The nanobody covered a mostly helical, highly charged surface of a YdeI/OmpD-associated family protein from Streptomyces anulatus. Glutamates and aspartates lay there among arginines and a few nonpolar side chains, and all three of the nanobody's CDR loops reached them.

Target sequence, possibly one domain of the protein: MRPVGIAVFEARDRDREEKPVWEFDAAQLARFQAEPRAWEWFSGQAPSYRKSAIHYVISAKRDETRERRLDQLIADSLEGVRLKQFRRPGT

Starting nanobody: QVQLQESGGGLVQAGGSLRLSCAASGRPLRAYTVGWFRQAPGKEREFVAAIRLIRDTTKYVDSVKGRFTISRDNSKNTVYLEMNSLKPEDTAVYYCGANRDVSKDLDEPSDVQYWGQGTQVTVSS

Co-folded model of the target and the binder:
Amino acid sequence: MRPVGIAVFEARDRDREEKPVWEFDAAQLARFQAEPRAWEWFSGQAPSYRKSAIHYVISAKRDETRERRLDQLIADSLEGVRLKQFRRPGT
Amino acid sequence: QVQLQESGGGLVQAGGSLRLSCAASGRPLRAYTVGWFRQAPGKEREFVAAIRLIRDTTKYVDSVKGRFTISRDNSKNTVYLEMNSLKPEDTAVYYCGANRDVSKDLDEPSDVQYWGQGTQVTVSS
């Protein structure tokens, strides 16, 4: 159990070599989970896809870009399709 | 493919109100941006209002702000345009348009992937 997840995250943020953990922040997660059909579909996808999709969203530097990327991920998940750039070739 | 059908147009006196509906079939609109455009005789189709359904964010052309409201009912797969304080210059054929690509703001006709067939609104003096 990670009751001090914020504290752990802050300790890791002090490490200059630390790579970002590929997780949605609390607000992003809440937004996604507010669409339960999309969240269930996304949660059922392969771990490699989920990791790539999360990174695509969180790696954007500008708030506006992160929001648009999350919008597209949720919208595609509602349709039961992967983000365009992560779909299998020929699909 | 999503198919869009507008309804609710008609003849109304200036100052009156109408509510337009854009009902969709084929795909749920939840993943789309949906908008209203209008075309008066002899003029180009112009943007009126749009809603990005995933975020409920809306945009309006300045001439309709405060008078028109775009809204949605997910259970009916329908987007609405509530038009109040109508003016003769609002007379046009109103078209519903949609696009699933969230990089498009849907504030230009070229942003529209799917069009409805239109509904006439006539505002008399």

Every structure and binding effect described here was computed, and none was measured. Residues are numbered sequentially along each chain, without an antibody numbering scheme. A script chose the mutations, and each mutant was compared with the parent sequence, meaning the best design up to that point.

## Mutant 1: positions 30 and 100

The nanobody received glycine in place of Arg30 and asparagine in place of Arg100. Arg30, in CDR1, had formed a salt bridge with target Glu35 and rested on Leu78. Arg100, in CDR3, had paired with target Asp76 and lain against Glu79, near Arg87. The mutant was predicted to diminish binding and could not be placed reliably on the target. Losing charge pairing in both loops was a likely cause, though the shares could not be separated.

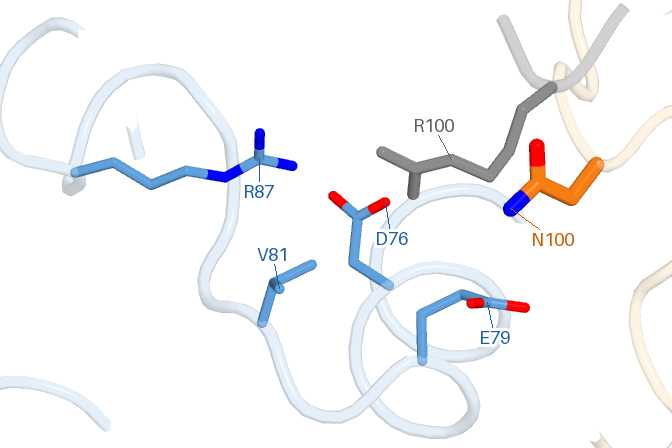
Asparagine in place of Arg100 near target Asp76, Glu79 and Arg87, with the old side chain gray, the new one orange and target residues blue. The close-ups each come from a single predicted structure, whose polar contacts are dashed; the discussion ignores those that don't recur across predictions.

## Mutant 2: positions 54 and 105

Alanine went in place of Ile54, a CDR2 residue nestled against target Glu35, Asp71 and Ile74. Glutamate went in place of CDR3's Asp105, which had a salt bridge to target Arg68. The pair was computed to be unfavorable, and no trustworthy pose emerged. Alanine may have left a gap, or the longer acid may have fitted Arg68 poorly.

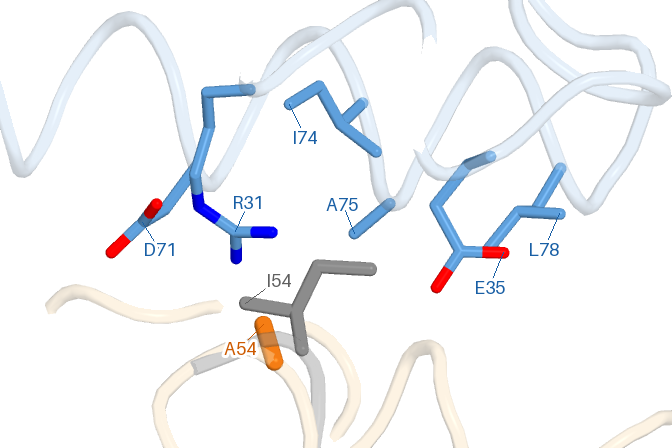
Alanine in place of Ile54, with target Glu35, Asp71 and Ile74.

## Mutant 3: position 55

This mutant had leucine in place of Arg55. The CDR2 arginine had formed salt bridges with target Glu67 and Asp71 while pressing against the like-charged target Arg31. The mutation was predicted to be damaging, and the binding geometry became uncertain. Leucine cannot pair with acids, and that loss probably outweighed any relief from repulsion.

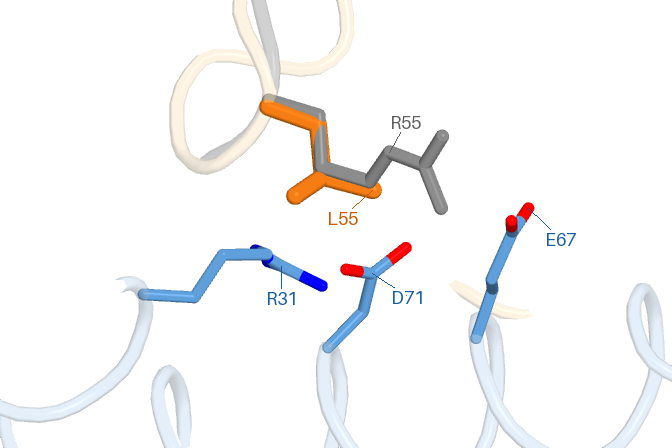
Leucine in place of Arg55, laid onto the parent's pose beside target Arg31, Glu67 and Asp71.

## Mutant 4: positions 54 and 55

Here CDR2 carried leucine in place of Ile54 and lysine in place of Arg55. The old residues had covered target Glu35, Asp71 and Ile74 and bridged to Glu67 and Asp71, respectively. The combination was predicted to be neutral, and the parent was kept. Leu54 still lay against target Glu35 and Ile74, while Lys55 retained both salt bridges. Positive charge thus seemed to matter more at position 55 than arginine's particular shape.

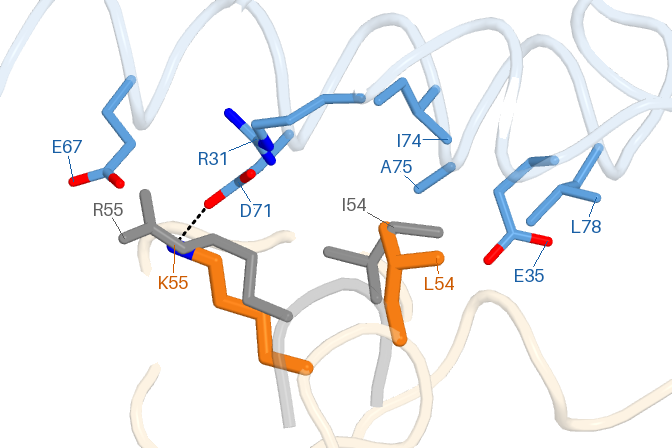
Leucine in place of Ile54 and lysine in place of Arg55, with target Glu35, Glu67, Asp71 and Ile74.

## Mutant 5: position 103

Aspartate was put in place of Ser103, a CDR3 residue that only grazed target Arg68. The mutation was predicted to be tolerated, with no clear gain, and was not carried forward. An acid might have been expected to pair with that arginine, but the pose was too uncertain to show whether it did.

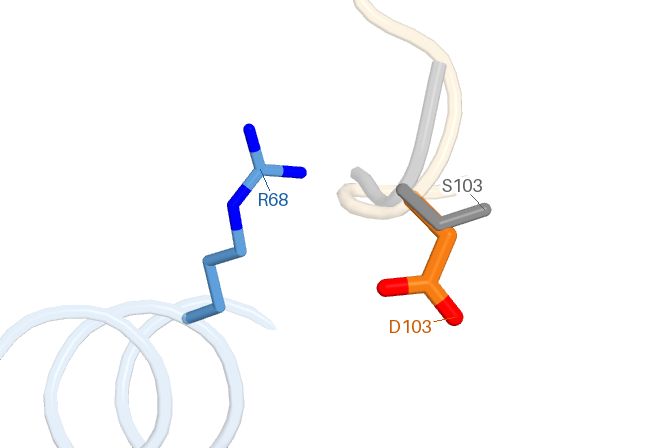
Aspartate in place of Ser103, near target Arg68.

## Mutant 6: positions 30 and 55

The nanobody took tyrosine in place of Arg30, the partner of target Glu35 and Leu78, and leucine in place of Arg55, the partner of target Glu67 and Asp71. Together they were predicted to be deleterious, and the complex could not be modelled with confidence. Leucine at 55 had already been unfavorable alone, so tyrosine's own effect remained unknown.

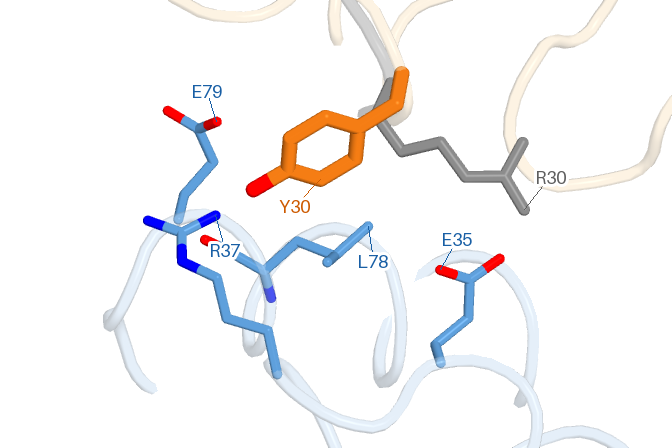
Tyrosine in place of Arg30, laid onto the parent's pose near target Glu35, Arg37 and Leu78.

## Mutant 7: positions 55 and 102

Tyrosine stood in place of Arg55, which had bridged to target Glu67 and Asp71, and alanine in place of Val102. That CDR3 valine had leaned on target Gln72 and hydrogen-bonded to it through its backbone. The mutant was predicted to diminish binding and gave no dependable pose. The missing charge at 55 could have sufficed, although alanine also offered Gln72 less surface.

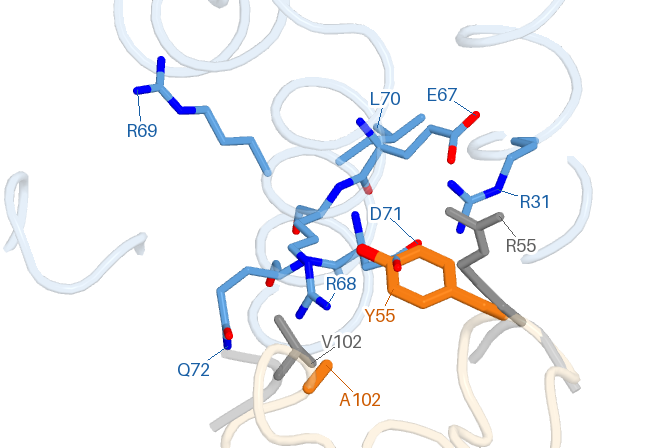
Tyrosine in place of Arg55 and alanine in place of Val102, laid onto the parent's pose by target Glu67, Asp71 and Gln72.

## Mutant 8: positions 31 and 55

Tyrosine was introduced both in place of the nanobody's Ala31, which sat against target Ala75 and Glu79, and in place of Arg55, which paired with target Glu67 and Asp71. The result was computed to be unfavorable, with the nanobody's placement unresolved. A ring at 31 may have crowded the target helix, but the lost charge at 55 was an equally plausible cause.

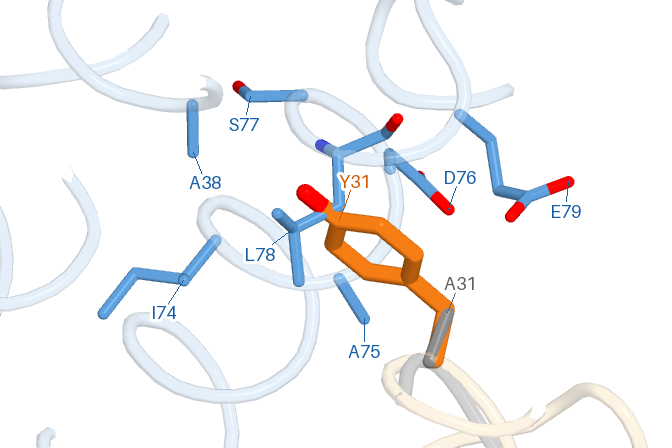
Tyrosine in place of nanobody Ala31, laid onto the parent's pose near target Ala75, Leu78 and Glu79.

## Mutant 9: positions 27 and 54

This mutant combined lysine in place of Arg27, a CDR1 residue salt-bridged to target Glu79, with leucine in place of Ile54, which touched target Glu35, Asp71 and Ile74. It was predicted to boost binding and became the parent sequence. Both new residues kept their predecessors' partners, while the nanobody's Arg55 lost its packing against target Glu67. These contacts did not explain the gain, and neither mutation was tested alone.

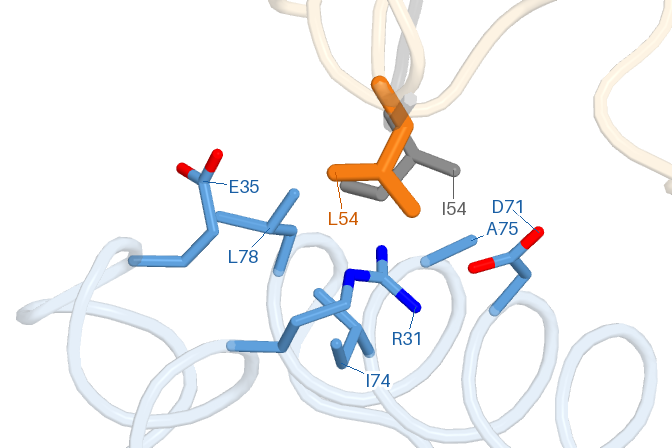
Leucine in place of Ile54, among target Glu35, Asp71 and Ile74.

## Mutant 10: position 55

Tryptophan was tried in place of Arg55, which still formed salt bridges with target Glu67 and Asp71. The mutation was predicted to be severely damaging, and no credible pose was found. As with leucine and tyrosine, the likely trouble was an uncharged side chain facing acids, perhaps compounded here by the indole's bulk.

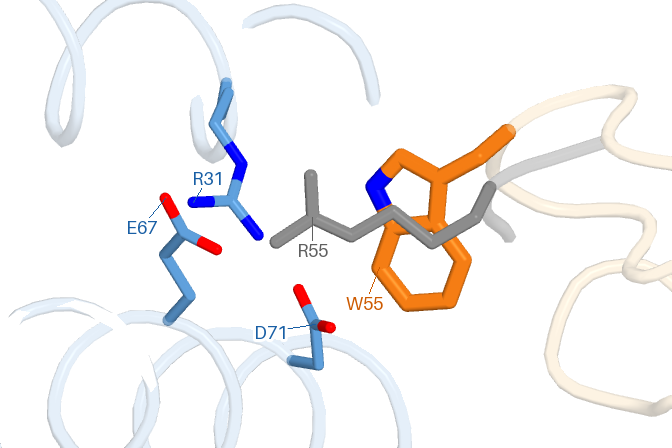
Tryptophan in place of Arg55, with target Arg31, Glu67 and Asp71.

## Mutant 11: positions 28 and 33

CDR1 received isoleucine in place of Pro28, which only brushed target Glu79, and asparagine in place of Thr33, which had no persistent target contact. The pair was predicted to be strongly advantageous, and both mutations entered the parent sequence. The backbone of Ile28 hydrogen-bonded to target Glu79, and the nanobody's Lys27 and Ala31 settled against the same glutamate. Proline lacks an amide hydrogen, so replacing it may have enabled that bond. Asn33 made no lasting contact, but an indirect contribution could not be excluded.

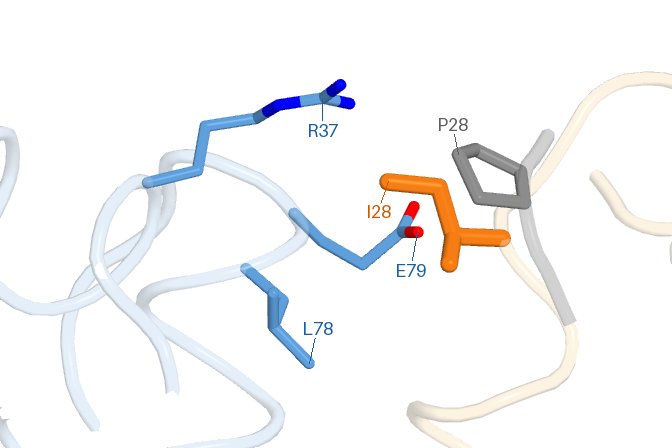
Isoleucine in place of Pro28, near target Arg37, Leu78 and Glu79.

## Mutant 12: positions 28 and 102

Tyrosine went in place of Ile28, whose backbone bonded to target Glu79. Asparagine went in place of Val102, which lay on target Asp71, Gln72 and Ala75 and had a backbone bond to Gln72. The mutant was computed to be unfavorable. Tyr28 merely skimmed target Arg37 and Glu79, without the backbone bond. Asn102 added hydrogen bonds to target Arg68 and Gln72 but left Ala75, and the nanobody's Arg55 loosened from target Glu67. The new polar contacts apparently did not repay these losses.

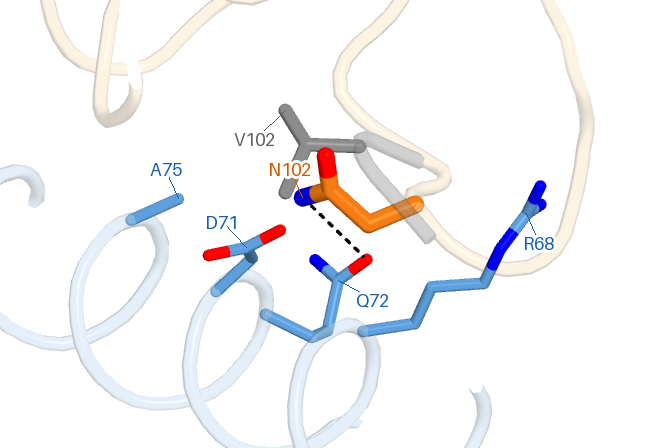
Asparagine in place of Val102, with target Arg68, Asp71, Gln72 and Ala75.

## Mutant 13: position 52

Serine was put in place of Arg52, a CDR2 residue that formed a salt bridge with target Asp71 but also approached target Arg68. This single mutation was predicted to be highly beneficial and was carried into the parent sequence. Ser52 had no stable contact with the target. Elsewhere, the nanobody's Tyr32 gained packing and a hydrogen bond with target Glu79, and Ile28 reached target Arg37, while some contacts of its Ala31, Leu54 and Arg55 lapsed. Removing repulsion from Arg68 was probably worth more than the salt bridge, and may have let the nanobody reseat itself.

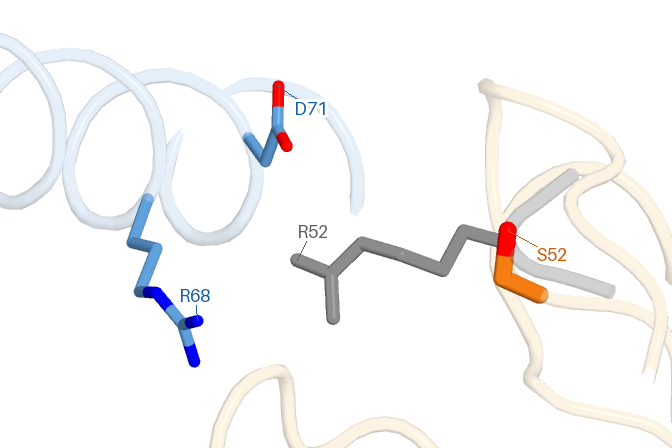
Serine in place of Arg52, near target Arg68 and Asp71.

## Mutant 14: positions 28 and 31

The nanobody carried tryptophan in place of Ile28, which touched target Arg37 and bonded to Glu79, and glutamate in place of its Ala31, which rested on target Ala75 and Leu78. These mutations were predicted to diminish binding sharply. Trp28 made no sustained contact, Glu31 lay against the like-charged target Glu79, and the nanobody's Tyr32 lost its hold on that residue. Bulk and repulsion could each have disturbed CDR1.

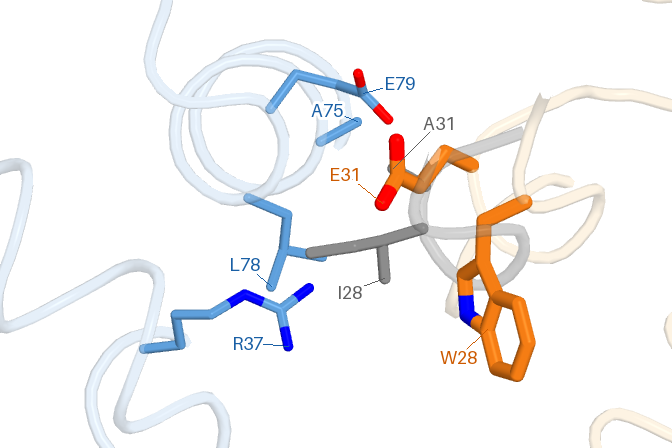
Tryptophan in place of Ile28 and glutamate in place of nanobody Ala31, with target Arg37, Ala75, Leu78 and Glu79.

## Mutant 15: position 53

Phenylalanine stood in place of Leu53, a CDR2 residue lying against target Ala75. The mutation was computed to be very unfavorable. The ring touched both Ala75 and Asp71, but the nanobody's Leu54 shifted from target Asp71 toward Glu35, and its Arg100 no longer packed against target Asp76. The larger side chain seemed to gain contact by displacing other parts of the interface.

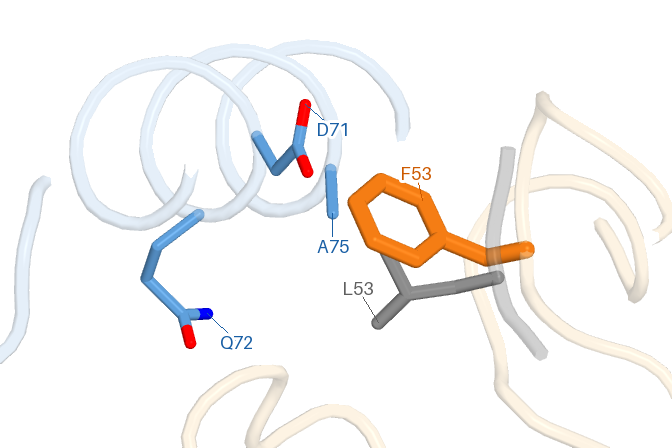
Phenylalanine in place of Leu53, beside target Asp71, Gln72 and Ala75.

## Mutant 16: positions 27 and 100

This mutant had serine in place of Lys27, by now only glancing off target Glu79, and lysine in place of Arg100. The arginine had stretched across target Ala75, Asp76 and Glu79, with a salt bridge to Asp76 and a backbone bond to Gln72. The pair was predicted to be strongly deleterious. Ser27 hydrogen-bonded to Glu79, and Lys100 paired with both acids but lost the packing. The nanobody's Ile28 and Val102 also left target Arg37 and Arg68, respectively. Arginine's broad, flat tip may have mattered beyond its charge, although Ser27 could have contributed to the loss.

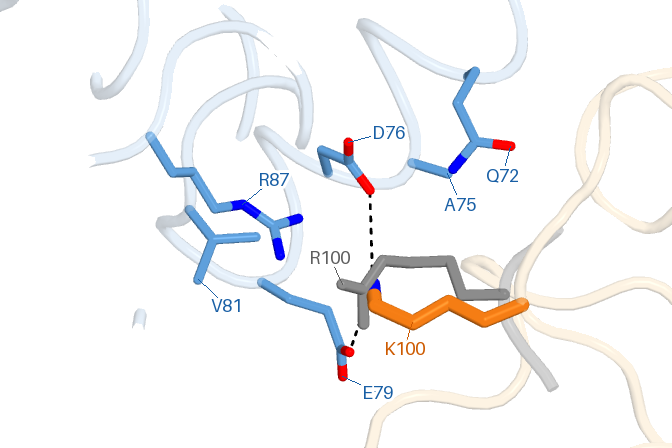
Lysine in place of Arg100, with target Gln72, Ala75, Asp76 and Glu79.

## Mutant 17: positions 28 and 100

Aspartate was introduced in place of Ile28, the neighbor of target Arg37 and Glu79, along with asparagine in place of Arg100, which covered target Ala75, Asp76 and Glu79. A large drop in binding was predicted. Asp28 kept the backbone bond to Glu79 and formed a salt bridge with Arg37, but Asn100 retained only its backbone bond to target Gln72. The lost arginine contacts were a plausible cause, though neither mutation was isolated.

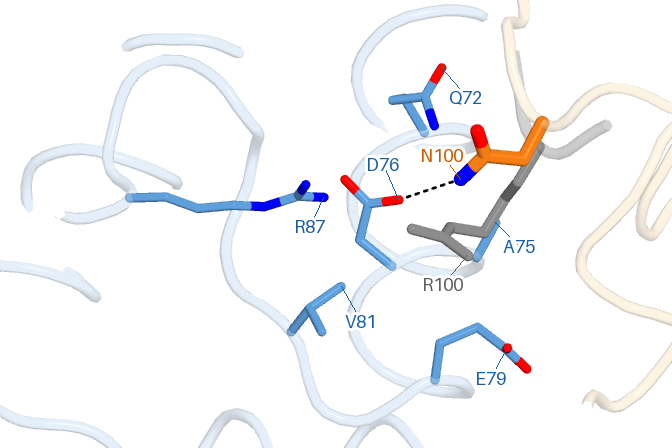
Asparagine in place of Arg100, near target Gln72, Asp76 and Glu79.

## Mutant 18: positions 100 and 102

CDR3 took aspartate in place of Arg100, the partner of target Asp76, and threonine in place of Val102, which lay on target Arg68, Asp71 and Gln72. The mutant was predicted to be damaging. Asp100 lost the arginine's packing and faced the like-charged Asp76, although it found a salt bridge with target Lys84. Thr102 kept valine's contacts and added hydrogen bonds to target Arg68 and Gln72. These gains may have cushioned the loss, which was smaller than in the two preceding mutants.

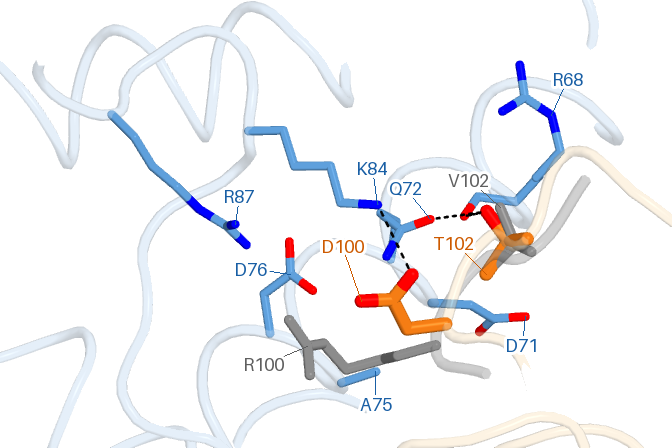
Aspartate in place of Arg100 and threonine in place of Val102, with target Arg68, Gln72, Asp76 and Lys84.

## The resulting design and the target's preferences

The best design was mutant 13, which carried Lys27, Ile28, Asn33, Ser52 and Leu54. It was predicted to bind far better than the starting nanobody, and its interface was modelled with confidence.

Final nanobody: QVQLQESGGGLVQAGGSLRLSCAASGKILRAYNVGWFRQAPGKEREFVAAISLLRDTTKYVDSVKGRFTISRDNSKNTVYLEMNSLKPEDTAVYYCGANRDVSKDLDEPSDVQYWGQGTQVTVSS

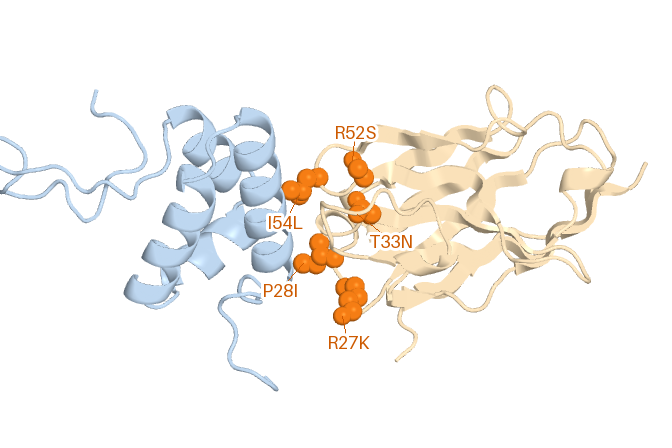
The final complex, with the target pale blue, the nanobody pale orange and the side chains that differ from the start as orange spheres.

The predictions favored positive nanobody residues facing the target's acids. The clearest case was position 55, where arginine, or apparently lysine, paired with target Glu67 and Asp71. Arg30 against target Glu35 and Arg100 against target Asp76 also appeared worth keeping, though they were only changed alongside other residues. At position 52, near target Arg68, a small neutral serine was much preferred to arginine.

Between the charges, the predictions favored modest aliphatic side chains: nanobody Ala31 and Leu53 on target Ala75, Leu54 on target Ile74, and Val102 on target Gln72. Target Glu79 was best served by hydrogen bonds from the nanobody's Tyr32 and the backbone of its Ile28. The computed results argued against uncharged residues at 55 and a ring at 53 and, less directly, against aromatic bulk at 28 or an acid at 31. Added polar contacts did not rescue mutants that gave up packing elsewhere.